User: The target is a YCII-related domain-containing protein from Actinomycetes, and the binder is a nanobody.

Target sequence: MSQYLLSIYQPDGPVPDAEILKPIMRELGTLNEEMKAAGAWVFAAGLYPADTATVLRPQGDDVLITDGPFTEGKEHLGGFTVVDVDDLDAALGWARRLAKIVTLPVEVRPFQH

Starting nanobody: EVQLVESGGRLVRTGGSLRLSCAASGFTSSIFVMGWFRQAPGKEREVVAAIWWSDSSTWHADFVKGRFTISRDNAKNTVYLQMNSLKPEDTAVYYCAAKKKGIYFSEGNVDYWGQGTQVTVSS

Predicted complex (target, then binder):
């Protein structure tokens, strides 16, 4: 069994209204319950927009603190799911379903162990 | 497939108003969200406004909020951008865009683009 981080990347710009998001959130809830039933679910969370982030950067003996996301890119981490599965193929199976539900890119990345 | 044709771009004076239209044709039943991008010379293309097909909810970028309004004609596959209180910095090529299957409207995430219509705002 290995752990994988499934990261959803969300673009800057238009934020769908709550009514548009409601069916997506319902399907995510169902997927999470299926992951739990299969023993694959470890943790999942959505994140507030990237502009709510704070970055702390070591600089000599100091640490500089700046508001905003780590990168100035147009896509930022929007949420994630940690899964515990047998291998990458199993993780990709869950990630495909996740990507279809959210209609956003999903990055699958193994944990170090 | 889906084809998008913009119209209405022209020269207007600062403080003026302009209405852009985007007519969608072809296999339009698959469209989930439509909207407008703009690209000024030497700048990256940026999203201006979006409208979701299922409930007609809208979004407007902060730099146009209160001045621009996106709308749609429910009887036609046409989206409008009403542009009021125009400023020289609004000068750009305006592109209509559509996304089928999906709710997020971003440059890397849209499926169809129009050819663009030039809006020029003079002092």
């Amino acid at each position: 069994m290995s752990q994988y981080l499934l990261s959803i990347y969300q673009p800057d710009g238009p934020v769908p209204d709550a009514e548009i998001l409601k069916p997506i959130m319902r399907e995510l809830g169902t997927l999470n319950e299926e992951m739990k039933a299969a023993g694959a679910w470890v943790f999942a969370a959505g994140l507030y927009p990237a502009d709510t982030a704070t970055v702390l950067r070591p600089q000599g003996d100091d640490v500089l603190i700046t508001d905003g996301p780590f990168t100035e890119g147009k896509e930022h981490l929007g949420g994630f799911t940690v899964v515990d599965v047998d291998d990458l193929d199993a993780a990709l199976g869950w990630a495909r379903r996740l990507a279809k539900i959210v209609t956003l890119p999903v990055e699958v990345r193994p944990f170090q162990h | 497939e889906v084809q998008l044709v913009e119209s209405g771009g022209r020269l207007v004076r600062t403080g003026g108003s302009l209405r852009l239209s985007c007519a969608a044709s072809g296999f339009t039943s698959s469209i989930f969200v439509m909207g407008w991008f703009r690209q000024a010379p030497g700048k990256e293309r940026e999203v201006v406004a979006a409208i979701w097909w299922s409930d007609s909810s809208t979004w407007h970028a902060d730099f146009v909020k209160g001045r621009f309004t996106i709308s749609r004609d429910n009887a036609k596959n046409t989206v409008y951008l009403q542009m009021n209180s125009l400023k020289p910095e609004d000068t750009a090529v305006y592109y209509c865009a559509a996304k089928k299957k999906g709710i997020y409207f971003s440059e890397g995430n849209v499926d169809y683009w129009g050819q663009g219509t030039q809006v020029t705002v003079s002092s």

How does this design sit on the target?

Reply: Every structure and binding effect here is a computational prediction, not a measurement. Numbering runs sequentially along each chain, without an antibody scheme.

The nanobody covers a proline-rich target loop, around Pro14 and Pro16, and the following helix, which bears Ile20 and Ile24. It does so with framework Val47, CDR2 residues Ala50, Trp52, Asp55 and Trp59, and CDR3 residues Ile103 through Ser106. Its framework Glu44 forms a salt bridge with target Lys74.

User: Binder Tyr104 rests against target Gln10, Pro16 and Leu104. Can I order valine in place of Tyr104 without losing binding?

Reply: No, predicted binding drops, and no reliable pose emerges. Valine is probably too short to cover what the ring covers. The start remains the parent sequence, the best design so far, on which each round builds.

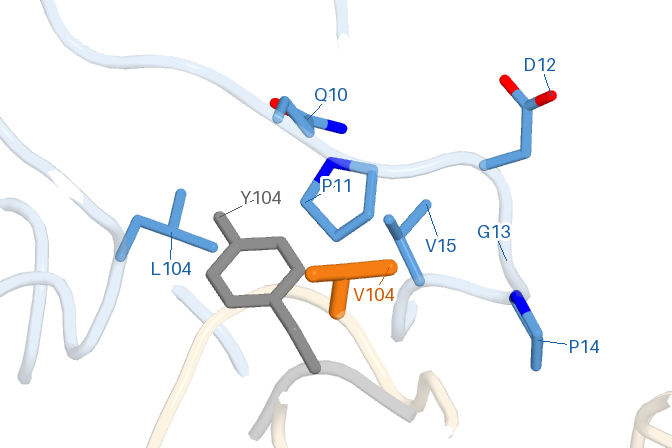
Valine (orange) in place of binder Tyr104 (gray), with target residues including Gln10, Pro14 and Leu104 in blue. These views use one predicted model apiece and draw its polar contacts as dashes; a bond that most other predictions lack is treated as absent in the text.

User: Binder Ile103 touches target Pro16, Ile20 and Ile24. Is phenylalanine in place of Ile103 a gain-of-binding mutation?

Reply: No, it is predicted to lose binding. Its placement is uncertain, but the ring may be too bulky beside the helix.

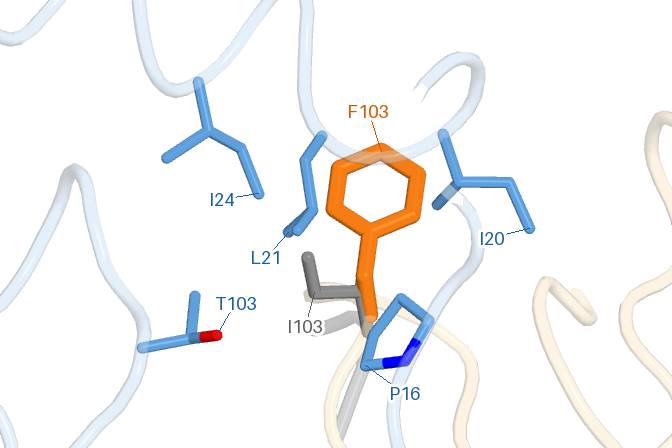
Phenylalanine in place of binder Ile103, with target Pro16, Ile20 and Ile24.

User: At that same spot, tighter or looser with proline in place of Ile103?

Reply: Tighter, as modelled, and this becomes the parent sequence. Proline keeps those contacts and adds target Leu21, while binder Phe32 now meets target Ile20. The compact ring probably fits this nonpolar patch and stiffens CDR3.

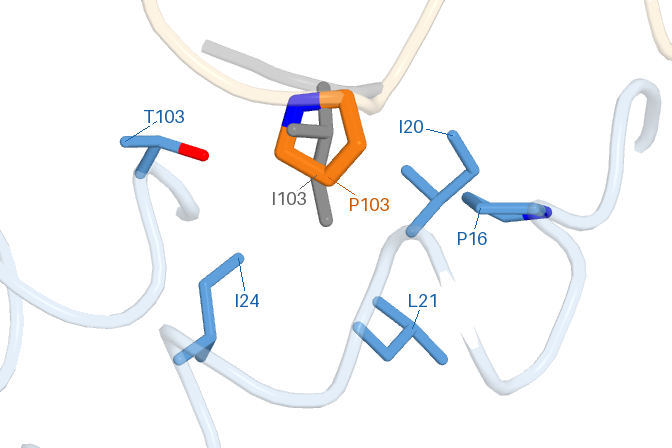
Proline in place of binder Ile103, with target Pro16, Ile20, Leu21 and Ile24.

User: Binder Phe32 and Asp55 touch target Ile20, with Asp55 also near target Asp17, and binder Ser106 meets target Pro11. What happens with tyrosine in place of Phe32, serine in place of Asp55 and threonine in place of Ser106?

Reply: Binding is expected to weaken. Threonine keeps target Pro11, and binder Ser57 gains a hydrogen bond to target Asp17, but the new tyrosine and serine only graze target Ile20. That lost packing may be the cost, though no mutation is isolated.

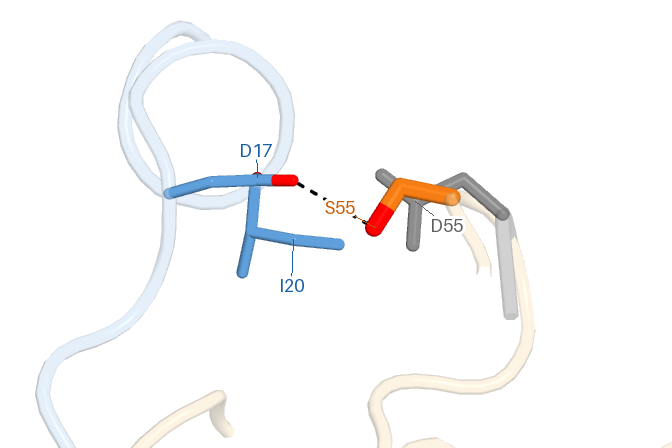
Serine in place of binder Asp55, with target Asp17 and Ile20.

User: Binder Asp55 and, more loosely, Ser57 lie by target Asp17 and Ile20, while binder Tyr104 now touches target Pro16 and Leu104. Can I safely order glutamate in place of Asp55, arginine in place of Ser57 and glutamine in place of Tyr104?

Reply: No, predicted binding drops sharply, with no dependable pose. Losing the aromatic ring is one plausible cause among these mutations.

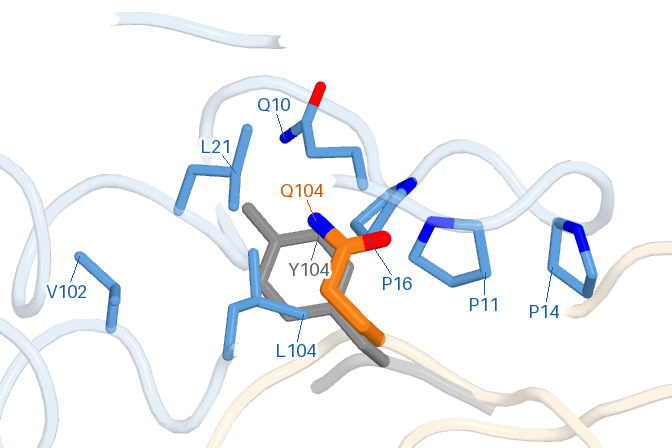
Glutamine in place of binder Tyr104, with target Gln10, Pro16 and Leu104.

User: Binder Gly102 just brushes target Thr103. Does aspartate in place of Gly102 count as a gain?

Reply: No, it loses binding in the prediction, despite fuller contact with target Thr103. The contacts don't explain this; perhaps the loop needs glycine's backbone freedom.

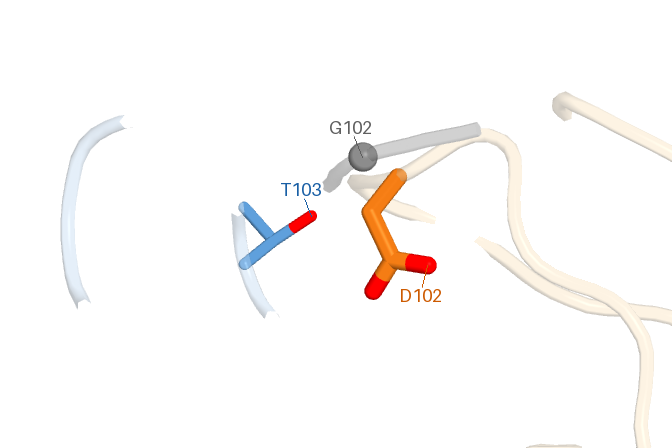
Aspartate in place of binder Gly102, with target Thr103.

User: Binder Phe32 contacts target Ile20, binder Ser57 grazes target Asp17 and Ile20, and binder Tyr104 meets target Pro16 and Leu104. Tighter or looser with leucine in place of Phe32, glycine in place of Ser57 and phenylalanine in place of Tyr104?

Reply: Looser, by prediction. Phenylalanine keeps tyrosine's contacts and adds target Leu21, but neither leucine nor glycine stays against the target, which may explain the loss.

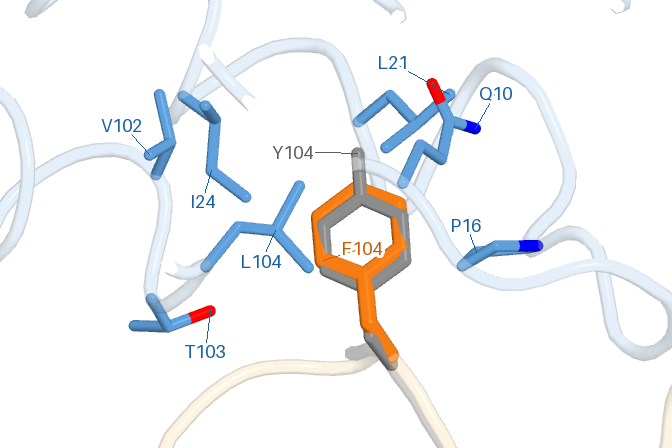
Phenylalanine in place of binder Tyr104, with target Pro16, Leu21, Ile24 and Leu104.

User: Suppose phenylalanine in place of Tyr104 comes alone. What happens?

Reply: Little change is predicted, so the parent sequence keeps tyrosine. Phenylalanine again touches target Pro16, Leu21 and Leu104. The hydroxyl seems dispensable, which points to the other mutations for the previous round's loss.

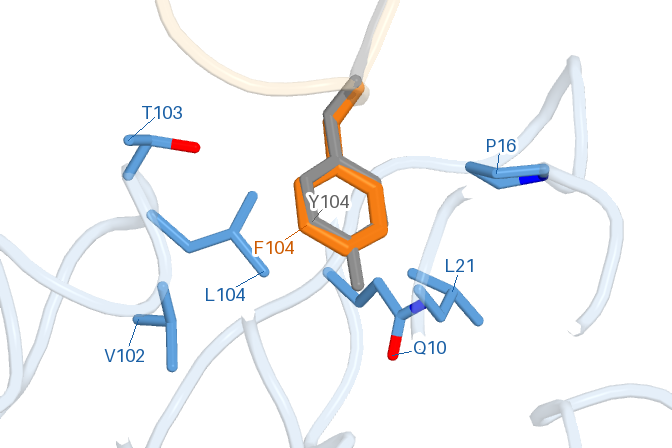
Phenylalanine in place of binder Tyr104, with target Pro16, Leu21 and Leu104.

User: Can I order glutamate in place of Tyr104, facing the same target Pro16 and Leu104, without worry?

Reply: No, computed binding falls steeply, and the pose is unresolved. A charged group is probably costly to bury against these nonpolar side chains.

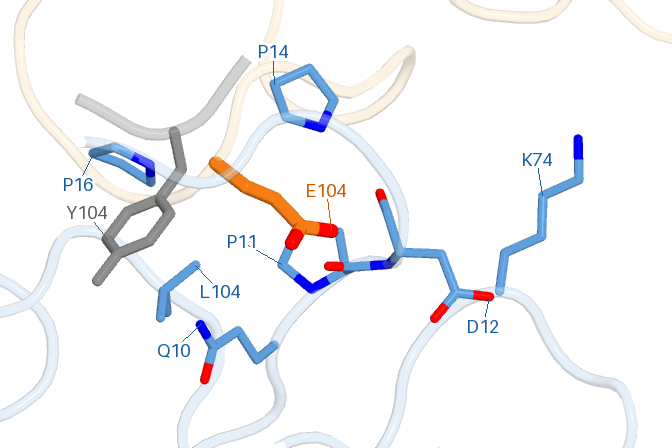
Glutamate in place of binder Tyr104, laid onto the earlier design's pose, with target Gln10, Pro16 and Leu104.

User: Binder Trp52 spans target Pro14, Val15, Pro16 and Ile20, binder Trp59 covers target Gly13 and Pro14, and binder Pro103 meets target Pro16 and the helix. Is it a gain to put methionine in place of Trp52, glutamine in place of Trp59 and leucine in place of Pro103?

Reply: No, a large loss is predicted, without a trustworthy pose. Removing all those rings probably dismantles the central packing, though their shares can't be separated.

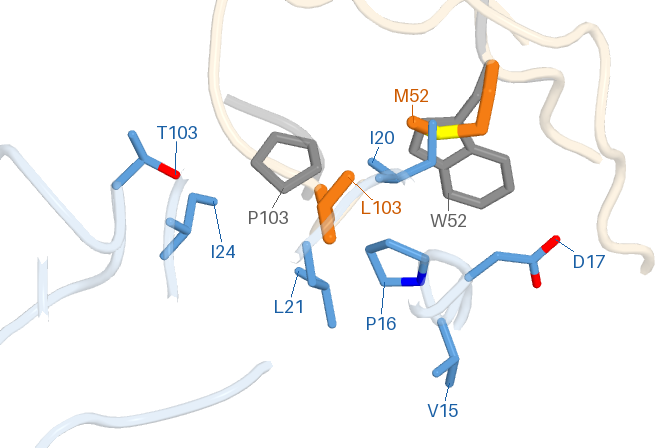
Leucine in place of binder Pro103 and methionine in place of Trp52, laid onto the earlier design's pose, with target Pro16, Ile20 and Ile24.

User: Binder Phe105 lies against target Pro14. Tighter or looser with leucine in place of Phe105?

Reply: Tighter in the prediction, so leucine joins the parent sequence. It scarcely reaches target Pro14, but binder Trp59 gains contact with target Val15. The smaller side chain may let its neighbours settle onto the loop.

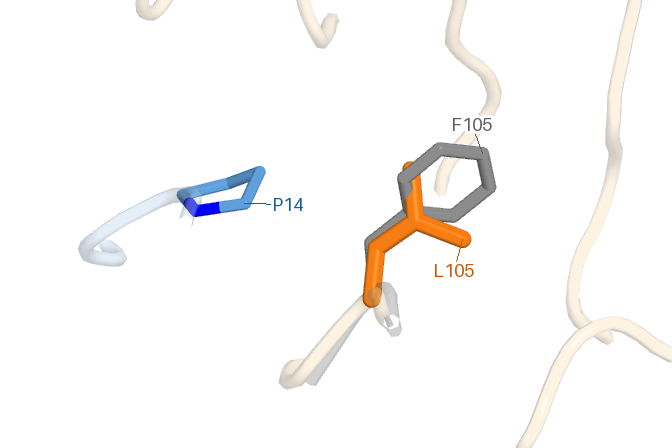
Leucine in place of binder Phe105, with target Pro14.

User: Binder Ser57 only skims target Asp17 and Ile20. Suppose glycine in place of Ser57 is introduced alone?

Reply: Binding is expected to weaken. Glycine makes no lasting contact, and binder Trp59 loses target Val15, although binder Pro103 regains target Ile20, a contact the current parent sequence lacks. Glycine may leave CDR2 too flexible.

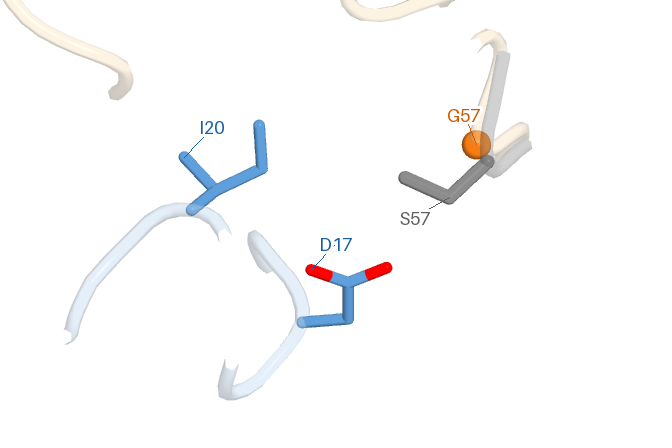
Glycine in place of binder Ser57, with target Asp17 and Ile20.

User: Alongside that lightly engaged serine, binder Gly102 brushes target Thr103, and binder Pro103 touches target Pro16, Leu21 and Ile24. Can I safely order glycine in place of Ser57, arginine in place of Gly102 and glycine in place of Pro103?

Reply: No, modelled binding drops greatly, and no clear pose remains. Losing proline's packing and rigidity could contribute, as could either other mutation.

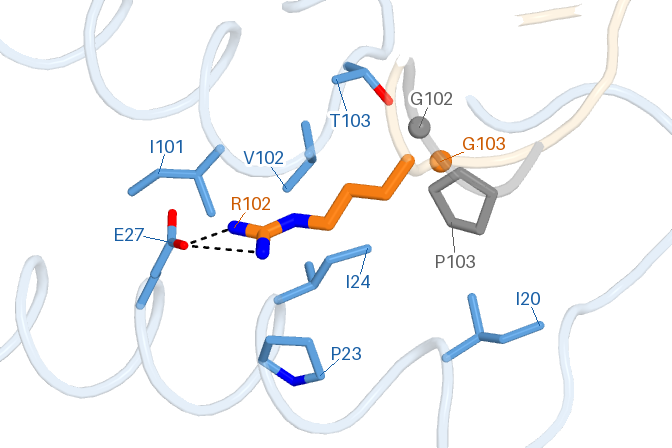
Glycine in place of binder Pro103 and arginine in place of Gly102, with target Ile20, Ile24 and Thr103.

User: Binder Phe32 leans on target Ile20. Should isoleucine in place of Phe32 be considered a gain?

Reply: No, it is predicted to be about neutral, and the parent sequence stands. Isoleucine has no consistent target contact. Binder Pro103 picks up target Ile20 while binder Trp59 loses target Val15, so the shifts may balance.

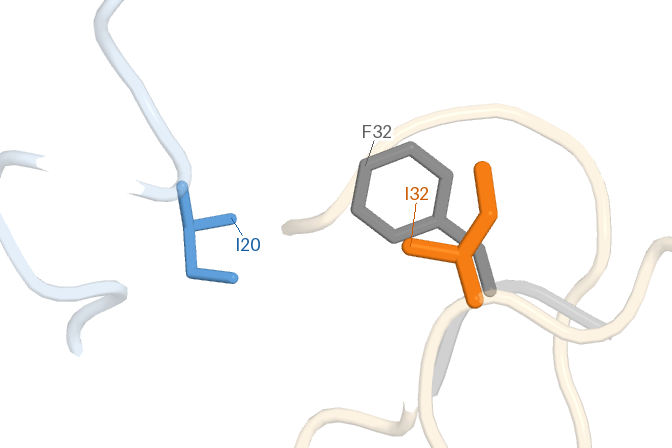
Isoleucine in place of binder Phe32, with target Ile20.

User: Binder Trp52 and Trp59 together cover target Gly13 through Pro16 and Ile20, with binder Ser57 skimming target Asp17 and Ile20. Tighter or looser with phenylalanine in place of Trp52, lysine in place of Ser57 and leucine in place of Trp59?

Reply: Much looser, as computed, with no reliable placement. Smaller side chains probably can't replace the tryptophans' broad faces, though lysine may also hurt.

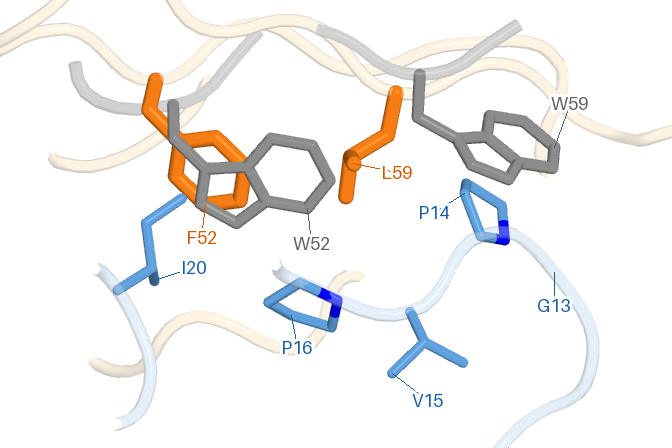
Leucine in place of binder Trp59 and phenylalanine in place of Trp52, with target Gly13 through Pro16 and Ile20.

User: Binder Phe32 and Asp55 touch target Ile20, the aspartate sits near target Asp17, and binder Lys101 grazes target Thr103. What happens with isoleucine in place of Phe32, asparagine in place of Asp55 and asparagine in place of Lys101?

Reply: Binding is predicted to improve, and all three enter the parent sequence. Binder Asn55 hydrogen-bonds to target Asp17 and Glu19 and rests against target Glu19 and Ile20. Binder Asn101 still only grazes target Thr103, and binder Ile32 makes no lasting contact. Again binder Pro103 gains target Ile20 and binder Trp59 loses target Val15.

Trading a repelling negative charge for a hydrogen-bond donor is the likeliest explanation, but this round doesn't isolate it.

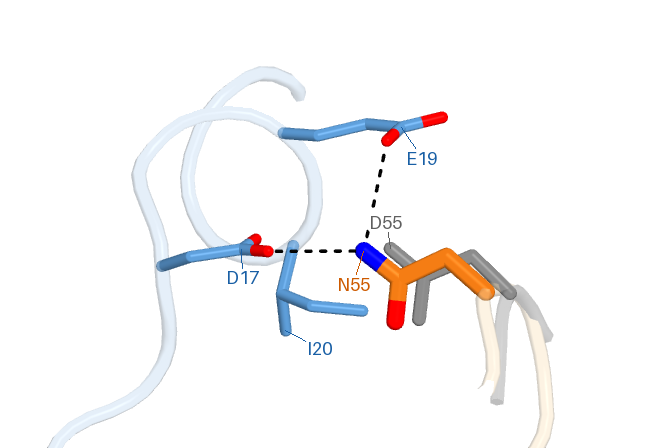
Asparagine in place of binder Asp55, with target Asp17, Glu19 and Ile20.

User: Binder Trp52 still spans target Pro14, Val15, Pro16 and Ile20. Can I order valine in place of Trp52 without losing binding?

Reply: No, predicted binding falls sharply, and the pose becomes uncertain. Valine is probably far too small to bridge the target's loop and helix.

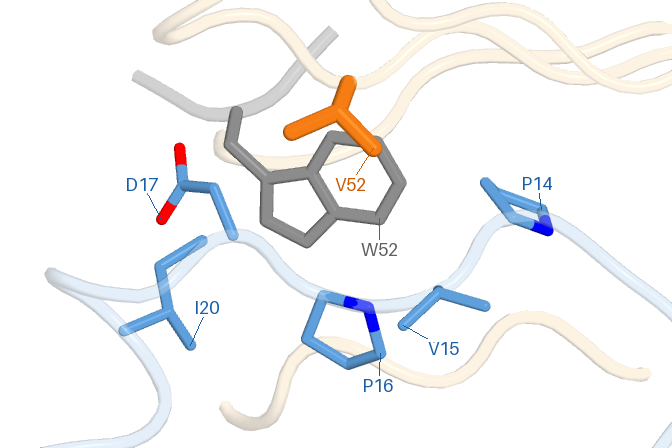
Valine in place of binder Trp52, with target Pro14, Val15, Pro16 and Ile20.

User: Binder Gly102 still hardly reaches target Thr103. Is glutamine in place of Gly102 a gain-of-binding mutation?

Reply: No, it is expected to lose binding, although glutamine settles against target Thr103. Since neutral glutamine and charged aspartate both fare worse, the trouble may be having a side chain here at all.

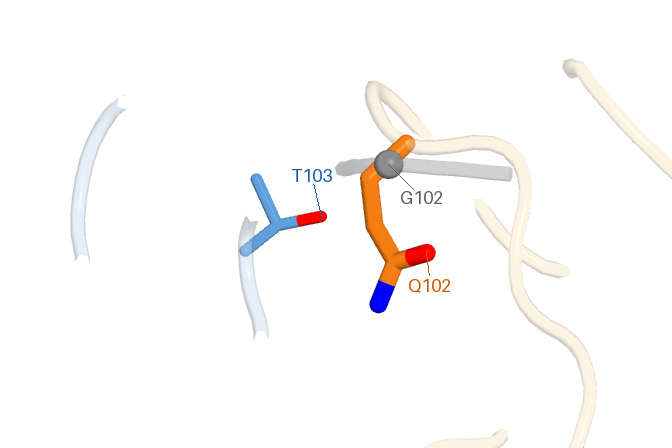
Glutamine in place of binder Gly102, with target Thr103.

User: Binder Tyr104 now touches target Pro16, Leu21 and Leu104. Tighter or looser with glutamate in place of Tyr104 in this parent sequence?

Reply: Far looser, as modelled. Glutamate hydrogen-bonds to target Gln10 and keeps target Pro16 and Leu104, but loses Leu21. That bond probably can't repay removing the ring and placing a charge on a nonpolar patch.

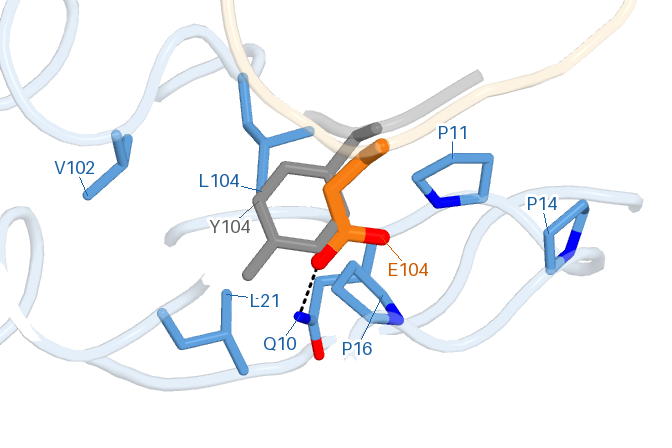
Glutamate in place of binder Tyr104, with target Gln10, Pro16, Leu21 and Leu104.

User: Which design is best overall?

Reply: The one with isoleucine in place of Phe32, asparagine in place of both Asp55 and Lys101, proline in place of Ile103 and leucine in place of Phe105. It is predicted to bind far better than the start, with a confidently modelled interface.

Final nanobody: EVQLVESGGRLVRTGGSLRLSCAASGFTSSIIVMGWFRQAPGKEREVVAAIWWSNSSTWHADFVKGRFTISRDNAKNTVYLQMNSLKPEDTAVYYCAAKKNGPYLSEGNVDYWGQGTQVTVSS

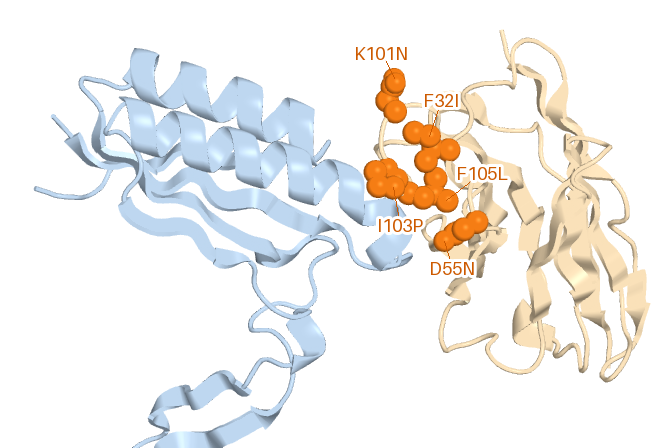
The whole final complex, with the target pale blue, the binder pale orange and side chains that differ from the start as orange spheres.

User: What does this target want from a binder?

Reply: The predictions favor rings against its proline-rich loop and nonpolar helix face. On the binder, that means tryptophan at 52, compact proline at 103, and tyrosine or phenylalanine at 104. Trp59 also covers the loop, though it is never changed alone, and leucine is favored over phenylalanine at 105. Binder Val47 and Ala50 on target Pro14, binder Ser106 on target Pro11, and binder Glu44 paired with target Lys74 complete the interface.

Beside acidic target Asp17 and Glu19, the predictions favor a design with neutral hydrogen-bond donors, binder Asn55 and Ser57, the serine bonding to target Asp17.

On the binder, they argue against valine at 52 or 104, a negative charge at 104, phenylalanine at 103, glycine at 57, and replacing Gly102, even when the replacement adds contact.